# Editing a nanobody against a Pseudomonas DUF1289 protein

The target is a DUF1289 domain-containing protein from Pseudomonas.

Target sequence: MNRIKTPCIGLCSTVYGDAVCRGCKRYDDEIIAWNGYDEARKGAVMQRLDGWLAQAMRDRCEVVDVERLLAGAKVLGVHGGSRAFVHHCAYEVIRRGARVITALEDYGIRLLPAVASLPLDELRDLLDQAVFQMAVQASTA

Starting nanobody, numbered sequentially along the chain: QVQLQESGGGLVQPGGSLRLSCAASGTDVSLDFMGWYRQAPGKERELVASIQSSGRIYYAESVEGRFTISRDNVKNTLYLQMNSLKPEDTAMYYCRDLVSNSWGQGTQVTVSS

A model of the two together, with the target as the first chain:
Amino acid sequence: MNRIKTPCIGLCSTVYGDAVCRGCKRYDDEIIAWNGYDEARKGAVMQRLDGWLAQAMRDRCEVVDVERLLAGAKVLGVHGGSRAFVHHCAYEVIRRGARVITALEDYGIRLLPAVASLPLDELRDLLDQAVFQMAVQASTA
Amino acid sequence: QVQLQESGGGLVQPGGSLRLSCAASGTDVSLDFMGWYRQAPGKERELVASIQSSGRIYYAESVEGRFTISRDNVKNTLYLQMNSLKPEDTAMYYCRDLVSNSWGQGTQVTVSS
């Protein structure tokens, strides 16, 4: 079993009192406790994050080639790319490569018509905001 | 059930100005990712400008320096100020909530002498 790596991207907005990190979208208590979690608990957090990203990607973009995705993620230096969390991996490819990728299909990701004219950095920000809104909504339920 | 209603389109001479409005309900424009799109006859719908919840703004290269996107949080309304209009700006203009993927009905802008 591959060990699950932290989804942290270096944005620590929870230090300002936010219940949800704007960078990695984990709850504050999950960030604090992360290094003490076993692999099952880390997996549950990552599955939730991947599920929110799948929902945010609906009608916008889709993973069409997992092998290209994983290969591209390595080229871009994406930390922790995994078959188990393909939507998180796709989001990290978009986030890290937004200003350098010219053909997203080379990374196994297809743009759908709803976002075809959107620059990749705008798509990155759109997906980020959609997931953050889901996380905030879930944190207050 | 985001609902968006555009207004302010019309016929204008080259070099003229128009201000488009998009009244929103079912969302808070100040906390959302909003945009203006346009579709000219025989062309695909294209992004013109967007404004994120943070206030970050994007303009298509073809309109940068001439168009200004803004919002009024009290009226919950998105605006597009269009200056120095050209015949190639002729299109149906649409307001969009990018997060909910909701569209308005559109307002026609026609630039001709």
């Amino acid at each position: 079993m591959n060990r699950i790596k932290t989804p942290c991207i270096g944005l620590c907005s929870t230090v300002y009192g936010d219940a949800v990190c704007r960078g990695c979208k984990r709850y504050d208590d999950e960030i604090i406790a992360w290094n003490g979690y076993d692999e099952a608990r880390k997996g549950a957090v990552m599955q939730r994050l991947d599920g929110w990203l799948a929902q945010a990607m609906r009608d916008r973009c889709e993973v069409v080639d997992v092998e290209r995705l994983l290969a591209g993620a390595k080229v871009l230096g994406v930390h922790g790319g995994s078959r188990a969390f393909v939507h998180h991996c796709a989001y990290e490819v978009i986030r890290r490569g937004a200003r350098v990728i010219t053909a997203l299909e080379d990374y196994g990701i297809r743009l759908l018509p709803a976002v075809a004219s959107l620059p990749l950095d705008e798509l990155r920000d759109l997906l980020d905001q959609a997931v953050f809104q889901m996380a905030v909504q879930a944190s207050t339920a | 059930q985001v609902q968006l209603q555009e207004s302010g389109g019309g016929l204008v001479q080259p070099g003229g100005s128009l201000r488009l409005s998009c009244a929103a309900s079912g969302t808070d424009v100040s906390l959302d990712f909003m945009g203006w799109y346009r579709q000219a006859p025989g062309k695909e719908r294209e992004l013109v400008a967007s404004i994120q919840s943070s206030g970050r703004i994007y303009y298509a290269e073809s309109v940068e320096g001439r168009f200004t996107i803004s919002r009024d949080n009290v009226k919950n309304t998105l605006y597009l100020q269009m200056n120095s209009l050209k015949p190639e700006d002729t299109a149906m203009y649409y307001c969009r909530d990018l997060v909910s993927n909701s569209w308005g009905q559109g307002t026609q802008v026609t630039v001709s002498s």

Nothing here was measured in a lab: every structure and every effect on binding is a computed prediction.

## Round 1: L98V

The first baseline is the starting nanobody. Its L98, in CDR3, rests against target L118 and L126 and hydrogen-bonds through its backbone to target R60. The edit shortens it to valine.

Predicted affinity is far lower, and L98 stays. The variant has no reliable placement on the target, so its contacts cannot be read. Valine is still hydrophobic, but it branches nearer the backbone and probably cannot reproduce leucine's fit.

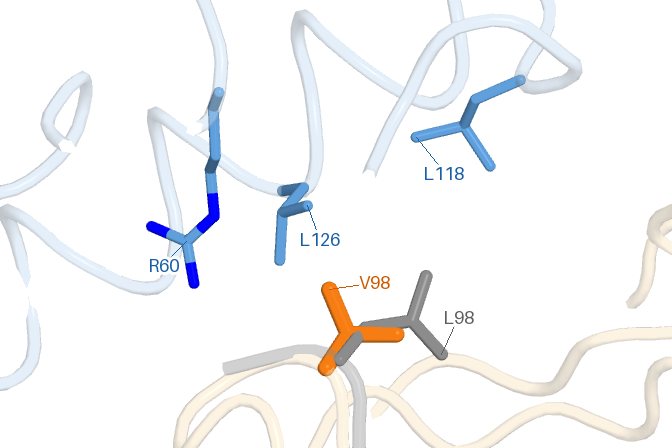
L98V laid onto the earlier pose near target R60, L118 and L126, with the old side chain in gray, the new one in orange and target residues in blue. The close-ups each come from a single predicted structure, whose polar contacts are dashed; some don't hold up in repeat predictions, and the text doesn't count them.

## Round 2: Q52E

Binder Q52, in CDR2, hydrogen-bonds to target E122 and D125 and also lies against D125. Glutamate has nearly the same shape but is negatively charged.

The edit is predicted to weaken binding greatly and is dropped. No trustworthy pose emerges. Glutamine's amide can donate hydrogen bonds to carboxylates, and losing that donor is the likely cost, perhaps compounded here by charge repulsion.

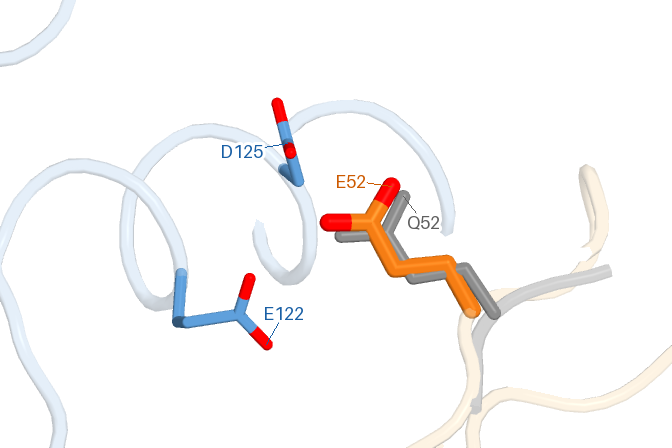
Q52E laid onto the earlier pose, beside target E122 and D125.

## Round 3: D32N

Binder D32, in CDR1, only grazes target Q129 and Q133. Asparagine keeps its size and removes its charge.

Computed binding goes down sharply, leaving the complex without a dependable arrangement, and the baseline keeps D32. Such light contacts do not explain so large a loss. The aspartate may matter for its charge or for the shape of the loop.

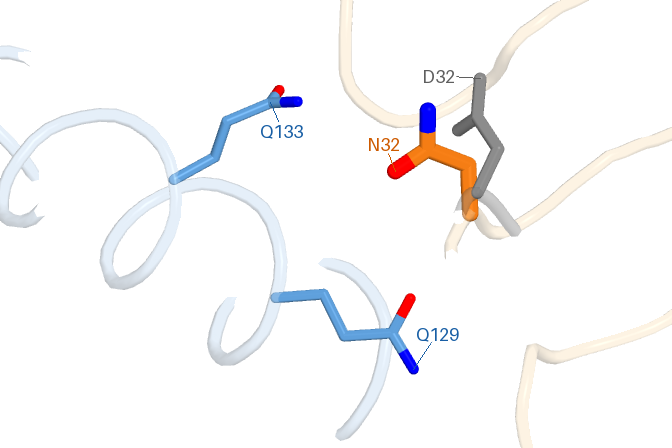
D32N, shown with target Q129 and Q133.

## Round 4: D32T

The same binder aspartate, at the fringe of target Q129 and Q133, becomes threonine, which is small, neutral and branched.

This is predicted to destabilize the complex severely and is not kept. The binding geometry is again uncertain. Neither neutral polar residue substitutes for aspartate, which suggests a role that its contacts do not reveal.

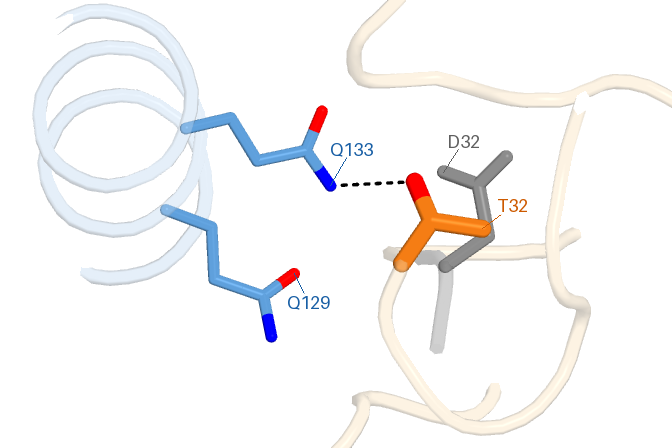
D32T next to target Q129 and Q133.

## Round 5: Q52D

Binder Q52, the hydrogen-bond partner of target E122 and D125, changes to the shorter, acidic aspartate.

The change is expected to reduce affinity by a wide margin, so Q52 remains. The model cannot settle on a pose. Like glutamate, aspartate presumably fails to replace the amide's hydrogen bonds, and it also has less reach.

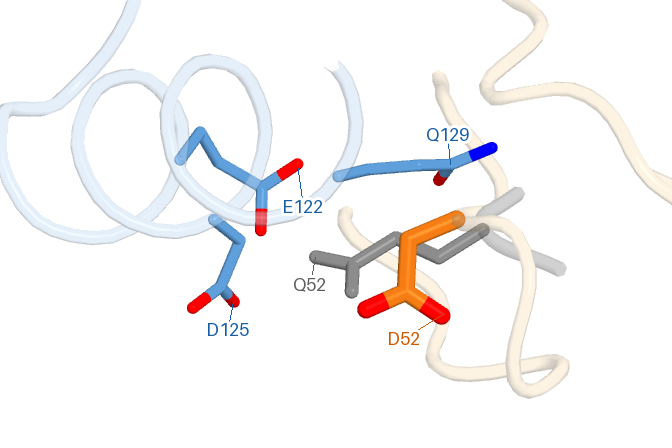
Q52D overlaid on the earlier pose, with target E122, D125 and Q129.

## Round 6: V99N

Binder V99, in CDR3, sits against target Q129 and A130, and its backbone hydrogen-bonds to target R60. Asparagine puts a polar amide in place of its nonpolar side chain.

Predicted affinity falls steeply, and the edit is discarded. No credible docking is found. A nearby glutamine might seem to invite a polar partner, but Q129's methylene groups and A130's methyl offer a nonpolar surface that valine probably covers better.

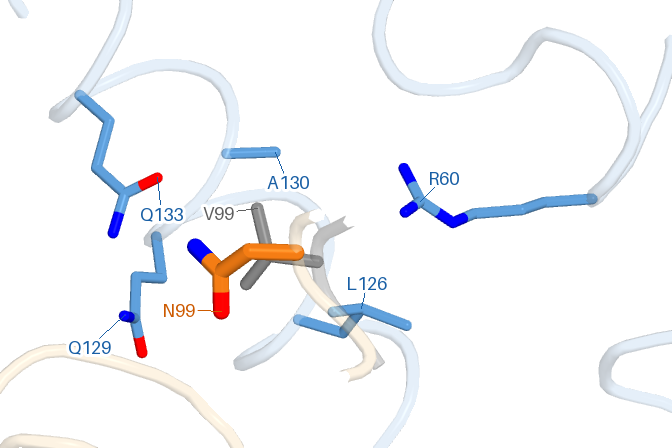
V99N laid onto the earlier pose, among target R60, L126, Q129, A130 and Q133.

## Round 7: L98F

Binder L98, which nestles against target L118 and L126, is enlarged to phenylalanine.

Binding is predicted to weaken greatly, and the baseline is unchanged. With no reliable pose, the cause has to be inferred: a rigid, flat ring may not fit where leucine's branched tip does. Hydrophobicity alone appears insufficient.

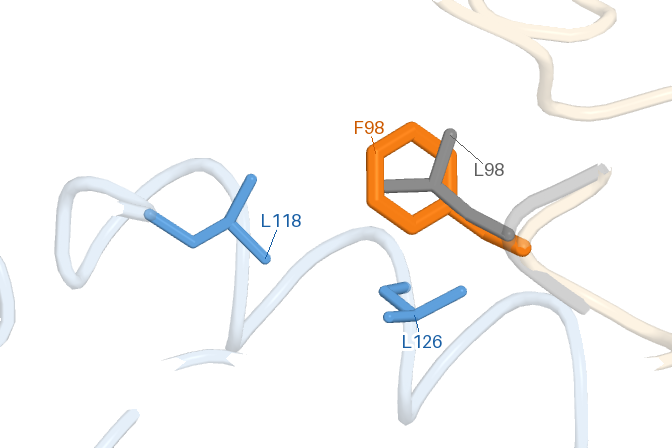
L98F overlaid on the earlier pose, near target L118 and L126.

## Round 8: L98T

Threonine now replaces binder L98, bringing a shorter side chain and a hydroxyl to its contact with target L118 and L126.

Computed binding drops a long way, so leucine is retained. The variant's position on the target is unresolved. Threonine is shaped much like valine and likely shares its poor fit, while its hydroxyl has little to gain from two leucines.

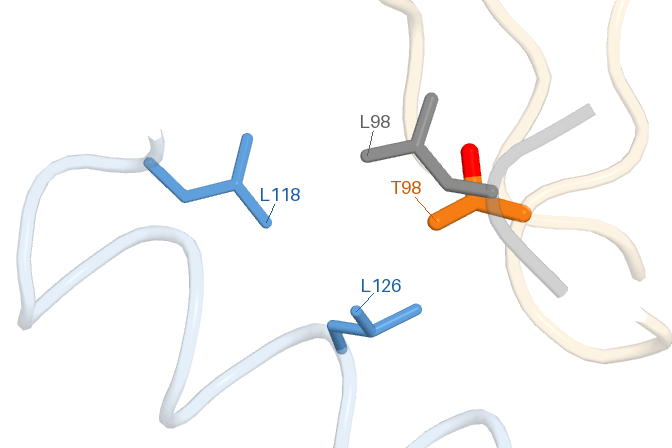
L98T, shown with target L118 and L126.

## Round 9: V99S

Binder V99, lying on target Q129 and A130 with a backbone bond to R60, shrinks to serine.

The edit is expected to reduce affinity severely and is set aside. It yields no convincing complex. Serine has the same backbone groups to offer R60, so the loss, as with asparagine, points to a need for nonpolar side-chain surface.

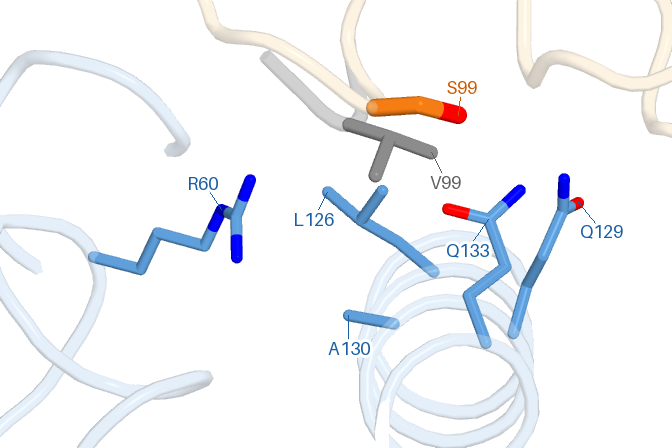
V99S laid onto the earlier pose, with target R60, L126, Q129, A130 and Q133.

## Round 10: L98W

Binder L98, in contact with target L118 and L126, becomes tryptophan, the largest side chain.

The complex is predicted to be much less stable, and L98 stays. No pose can be trusted. Smaller and larger replacements have all fared badly, suggesting that this site selects for leucine's particular shape.

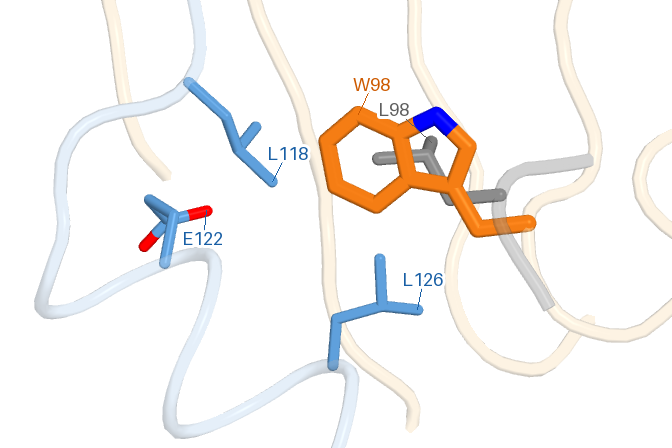
L98W overlaid on the earlier pose, beside target L118, E122 and L126.

## Round 11: Q52R

Binder Q52 hydrogen-bonds to the acidic target residues E122 and D125. Arginine brings a longer side chain and a positive charge to that spot.

Predicted affinity is much lower, and the edit is rejected. Without a reliable pose, there is no evidence of a new salt bridge. Arginine may be too long to place its donors where glutamine does, so complementary charge does not seem to be enough.

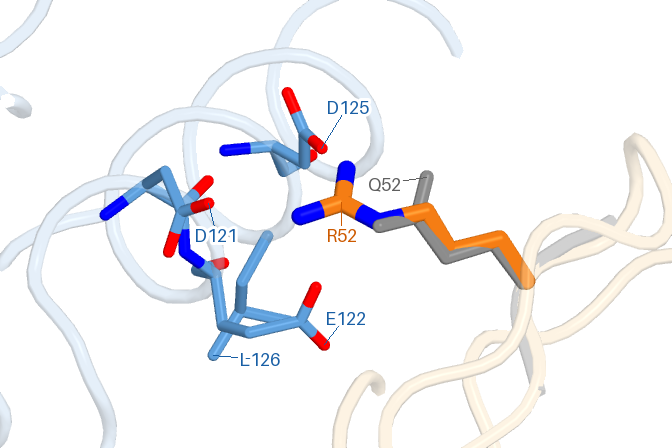
Q52R laid onto the earlier pose, near target D121, E122, D125 and L126.

## Round 12: Q52H

Histidine, with a compact polar ring, takes the place of binder Q52 opposite target E122 and D125.

Computed binding goes down heavily, and the baseline keeps glutamine. The pose is again undetermined. Histidine can donate hydrogen bonds, but in different directions. Taken together, the edits here suggest that the acidic pair needs a donor with glutamine's reach and geometry.

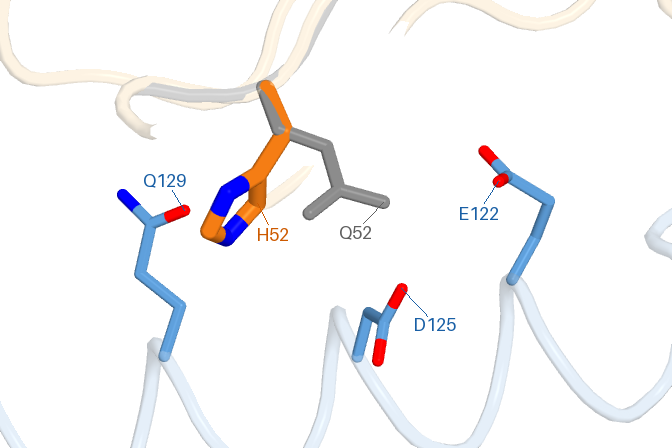
Q52H overlaid on the earlier pose, with target E122, D125 and Q129.

## Round 13: D32E

Binder D32, in faint contact with target Q129 and Q133, is lengthened to glutamate with its charge intact.

This is predicted to weaken binding, though less than the neutral replacements, and it is not adopted. E32 forms a hydrogen bond to target Q133, so the contacts do not account for the decline. The milder loss hints that negative charge helps and that aspartate's length matters too. An added hydrogen bond need not improve a design.

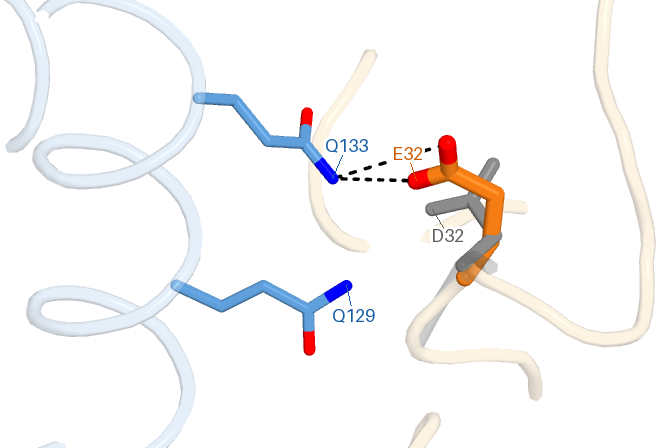
D32E beside target Q129 and Q133.

## Round 14: F33L

Binder F33, in CDR1, lies against D125 and L126 on a target helix. Leucine keeps the position hydrophobic but removes the ring.

Affinity is expected to fall sharply, so F33 remains. The variant finds no dependable binding position. The broad aromatic ring probably covers this stretch of helix in a way that leucine cannot.

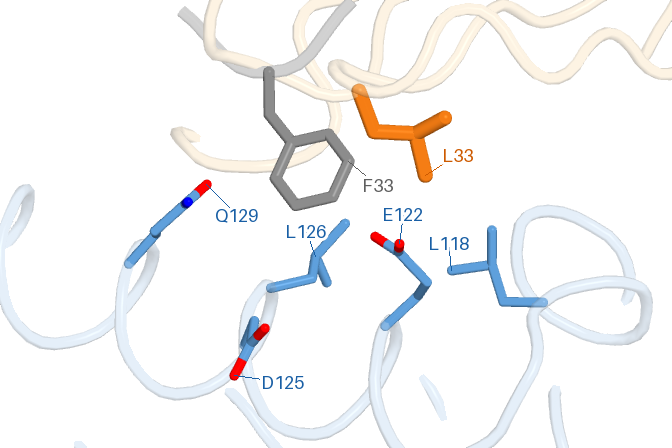
F33L, shown with target L118, E122, D125, L126 and Q129.

## Round 15: R96L

Binder R96, in CDR3, hydrogen-bonds to the backbone of A114 in a target loop. Leucine is shorter, uncharged and has no side-chain donor.

The edit is predicted to strengthen binding, and R96L joins the baseline. L96 only brushes A114, but binder framework residue Y37 now hydrogen-bonds to the A114 backbone, and binder V99 gains contact with target Q133. The hydrogen bond from binder S50 to target E122 is lost.

The benefit seems indirect. Removing a long, charged side chain may let the target loop settle against the framework, where Y37 takes over the bonding role.

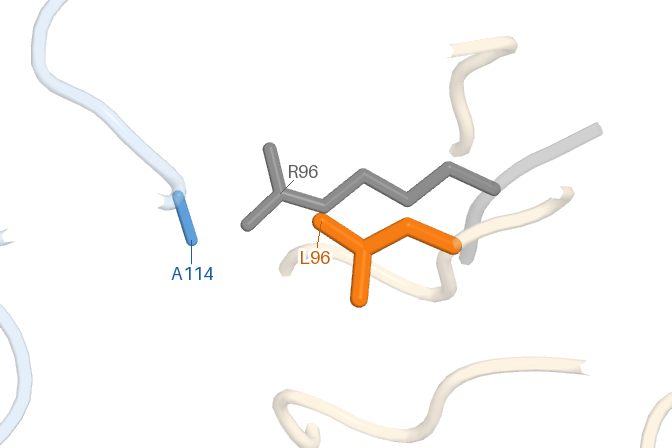
R96L next to target A114.

## Round 16: Y58P

On the R96L baseline, binder Y58 in CDR2 rests against target P119 and E122. Proline removes the aromatic ring and restricts the backbone.

Predicted affinity is far lower, so the baseline keeps Y58. P58 makes no consistent target contact, and the nanobody shifts. The hydrogen bonds from binder L31 to target Q129 and from binder Q52 to target E122 disappear, as does the contact of binder L47 with target L118.

In the shifted pose, binder F33 meets target Q129, Q52 meets target L118 and binder S53 hydrogen-bonds to E122, apparently without compensating. The tyrosine may anchor the pose, although proline could also distort the binder's backbone, and this edit cannot separate the two effects.

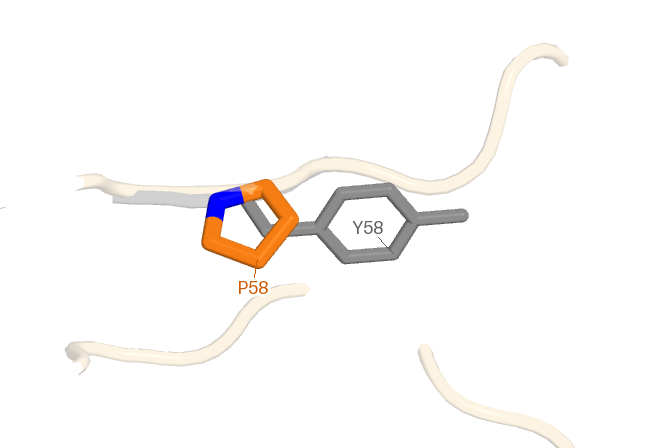
Y58P with the old binder laid onto the new pose, where no target residue is close enough to be drawn.

## Round 17: V99L

In the R96L baseline, binder V99 touches target Q129 and Q133 and hydrogen-bonds through its backbone to target R60. Leucine extends the nonpolar side chain by one carbon.

Computed binding goes up, and V99L is carried forward. L99 keeps the R60 bond and both glutamine contacts while also reaching target L126 and A130. Binder F33 gains contact with target Q129. Covering more of the helix with nonpolar surface likely explains the gain, consistent with the losses for asparagine and serine on the starting design.

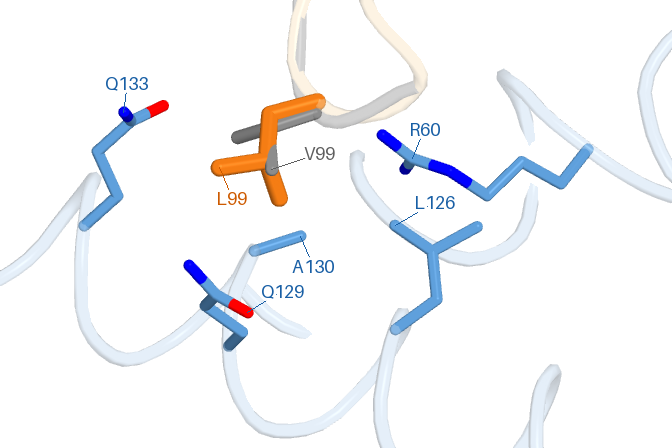
V99L among target R60, L126, Q129, A130 and Q133.

## The resulting design: R96L+V99L

The best design carries R96L+V99L. Its predicted affinity is higher than that of the starting nanobody, and its modelled interface is moderately confident.

Final sequence: QVQLQESGGGLVQPGGSLRLSCAASGTDVSLDFMGWYRQAPGKERELVASIQSSGRIYYAESVEGRFTISRDNVKNTLYLQMNSLKPEDTAMYYCLDLLSNSWGQGTQVTVSS

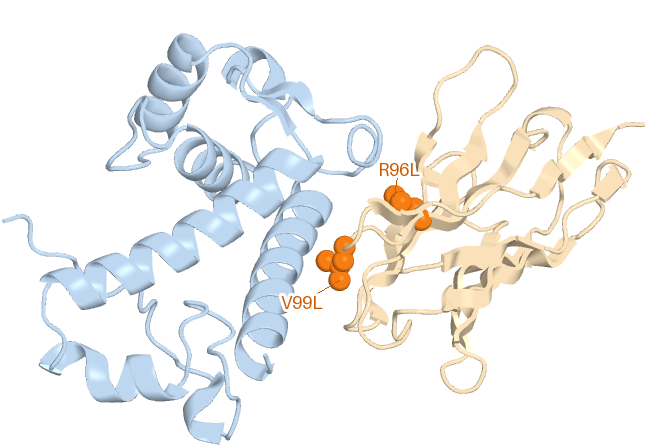
The whole final complex, with the target in pale blue, the binder in pale orange and the side chains that differ from the start as orange spheres.

## What this target wants from a binder

The predictions favor well-fitted hydrophobic side chains along the target helix from E122 to Q133. Binder F33 covers D125, L126 and Q129, L98 meets L126, and L99 spans L126 to Q133, while the backbones of both leucines hydrogen-bond to target R60. At the helix's acidic end, the preferred partner is the neutral amide of binder Q52. Binder R56 also forms a salt bridge with target D125, though it was never varied.

The target loop from A114 to P119 is held by binder Y58 against P119 and by framework residues that were not edited: Y37 and W103 at A114, and L47 at S117 and L118. Near this loop, leucine is favored over arginine at binder position 96.

The predictions argue against smaller or aromatic residues at binder position 98, small polar residues at 99, charged residues or histidine at 52, leucine at 33 and proline at 58. They also favor keeping aspartate at 32, where every replacement tried lowers predicted affinity even though it makes so little contact with the target.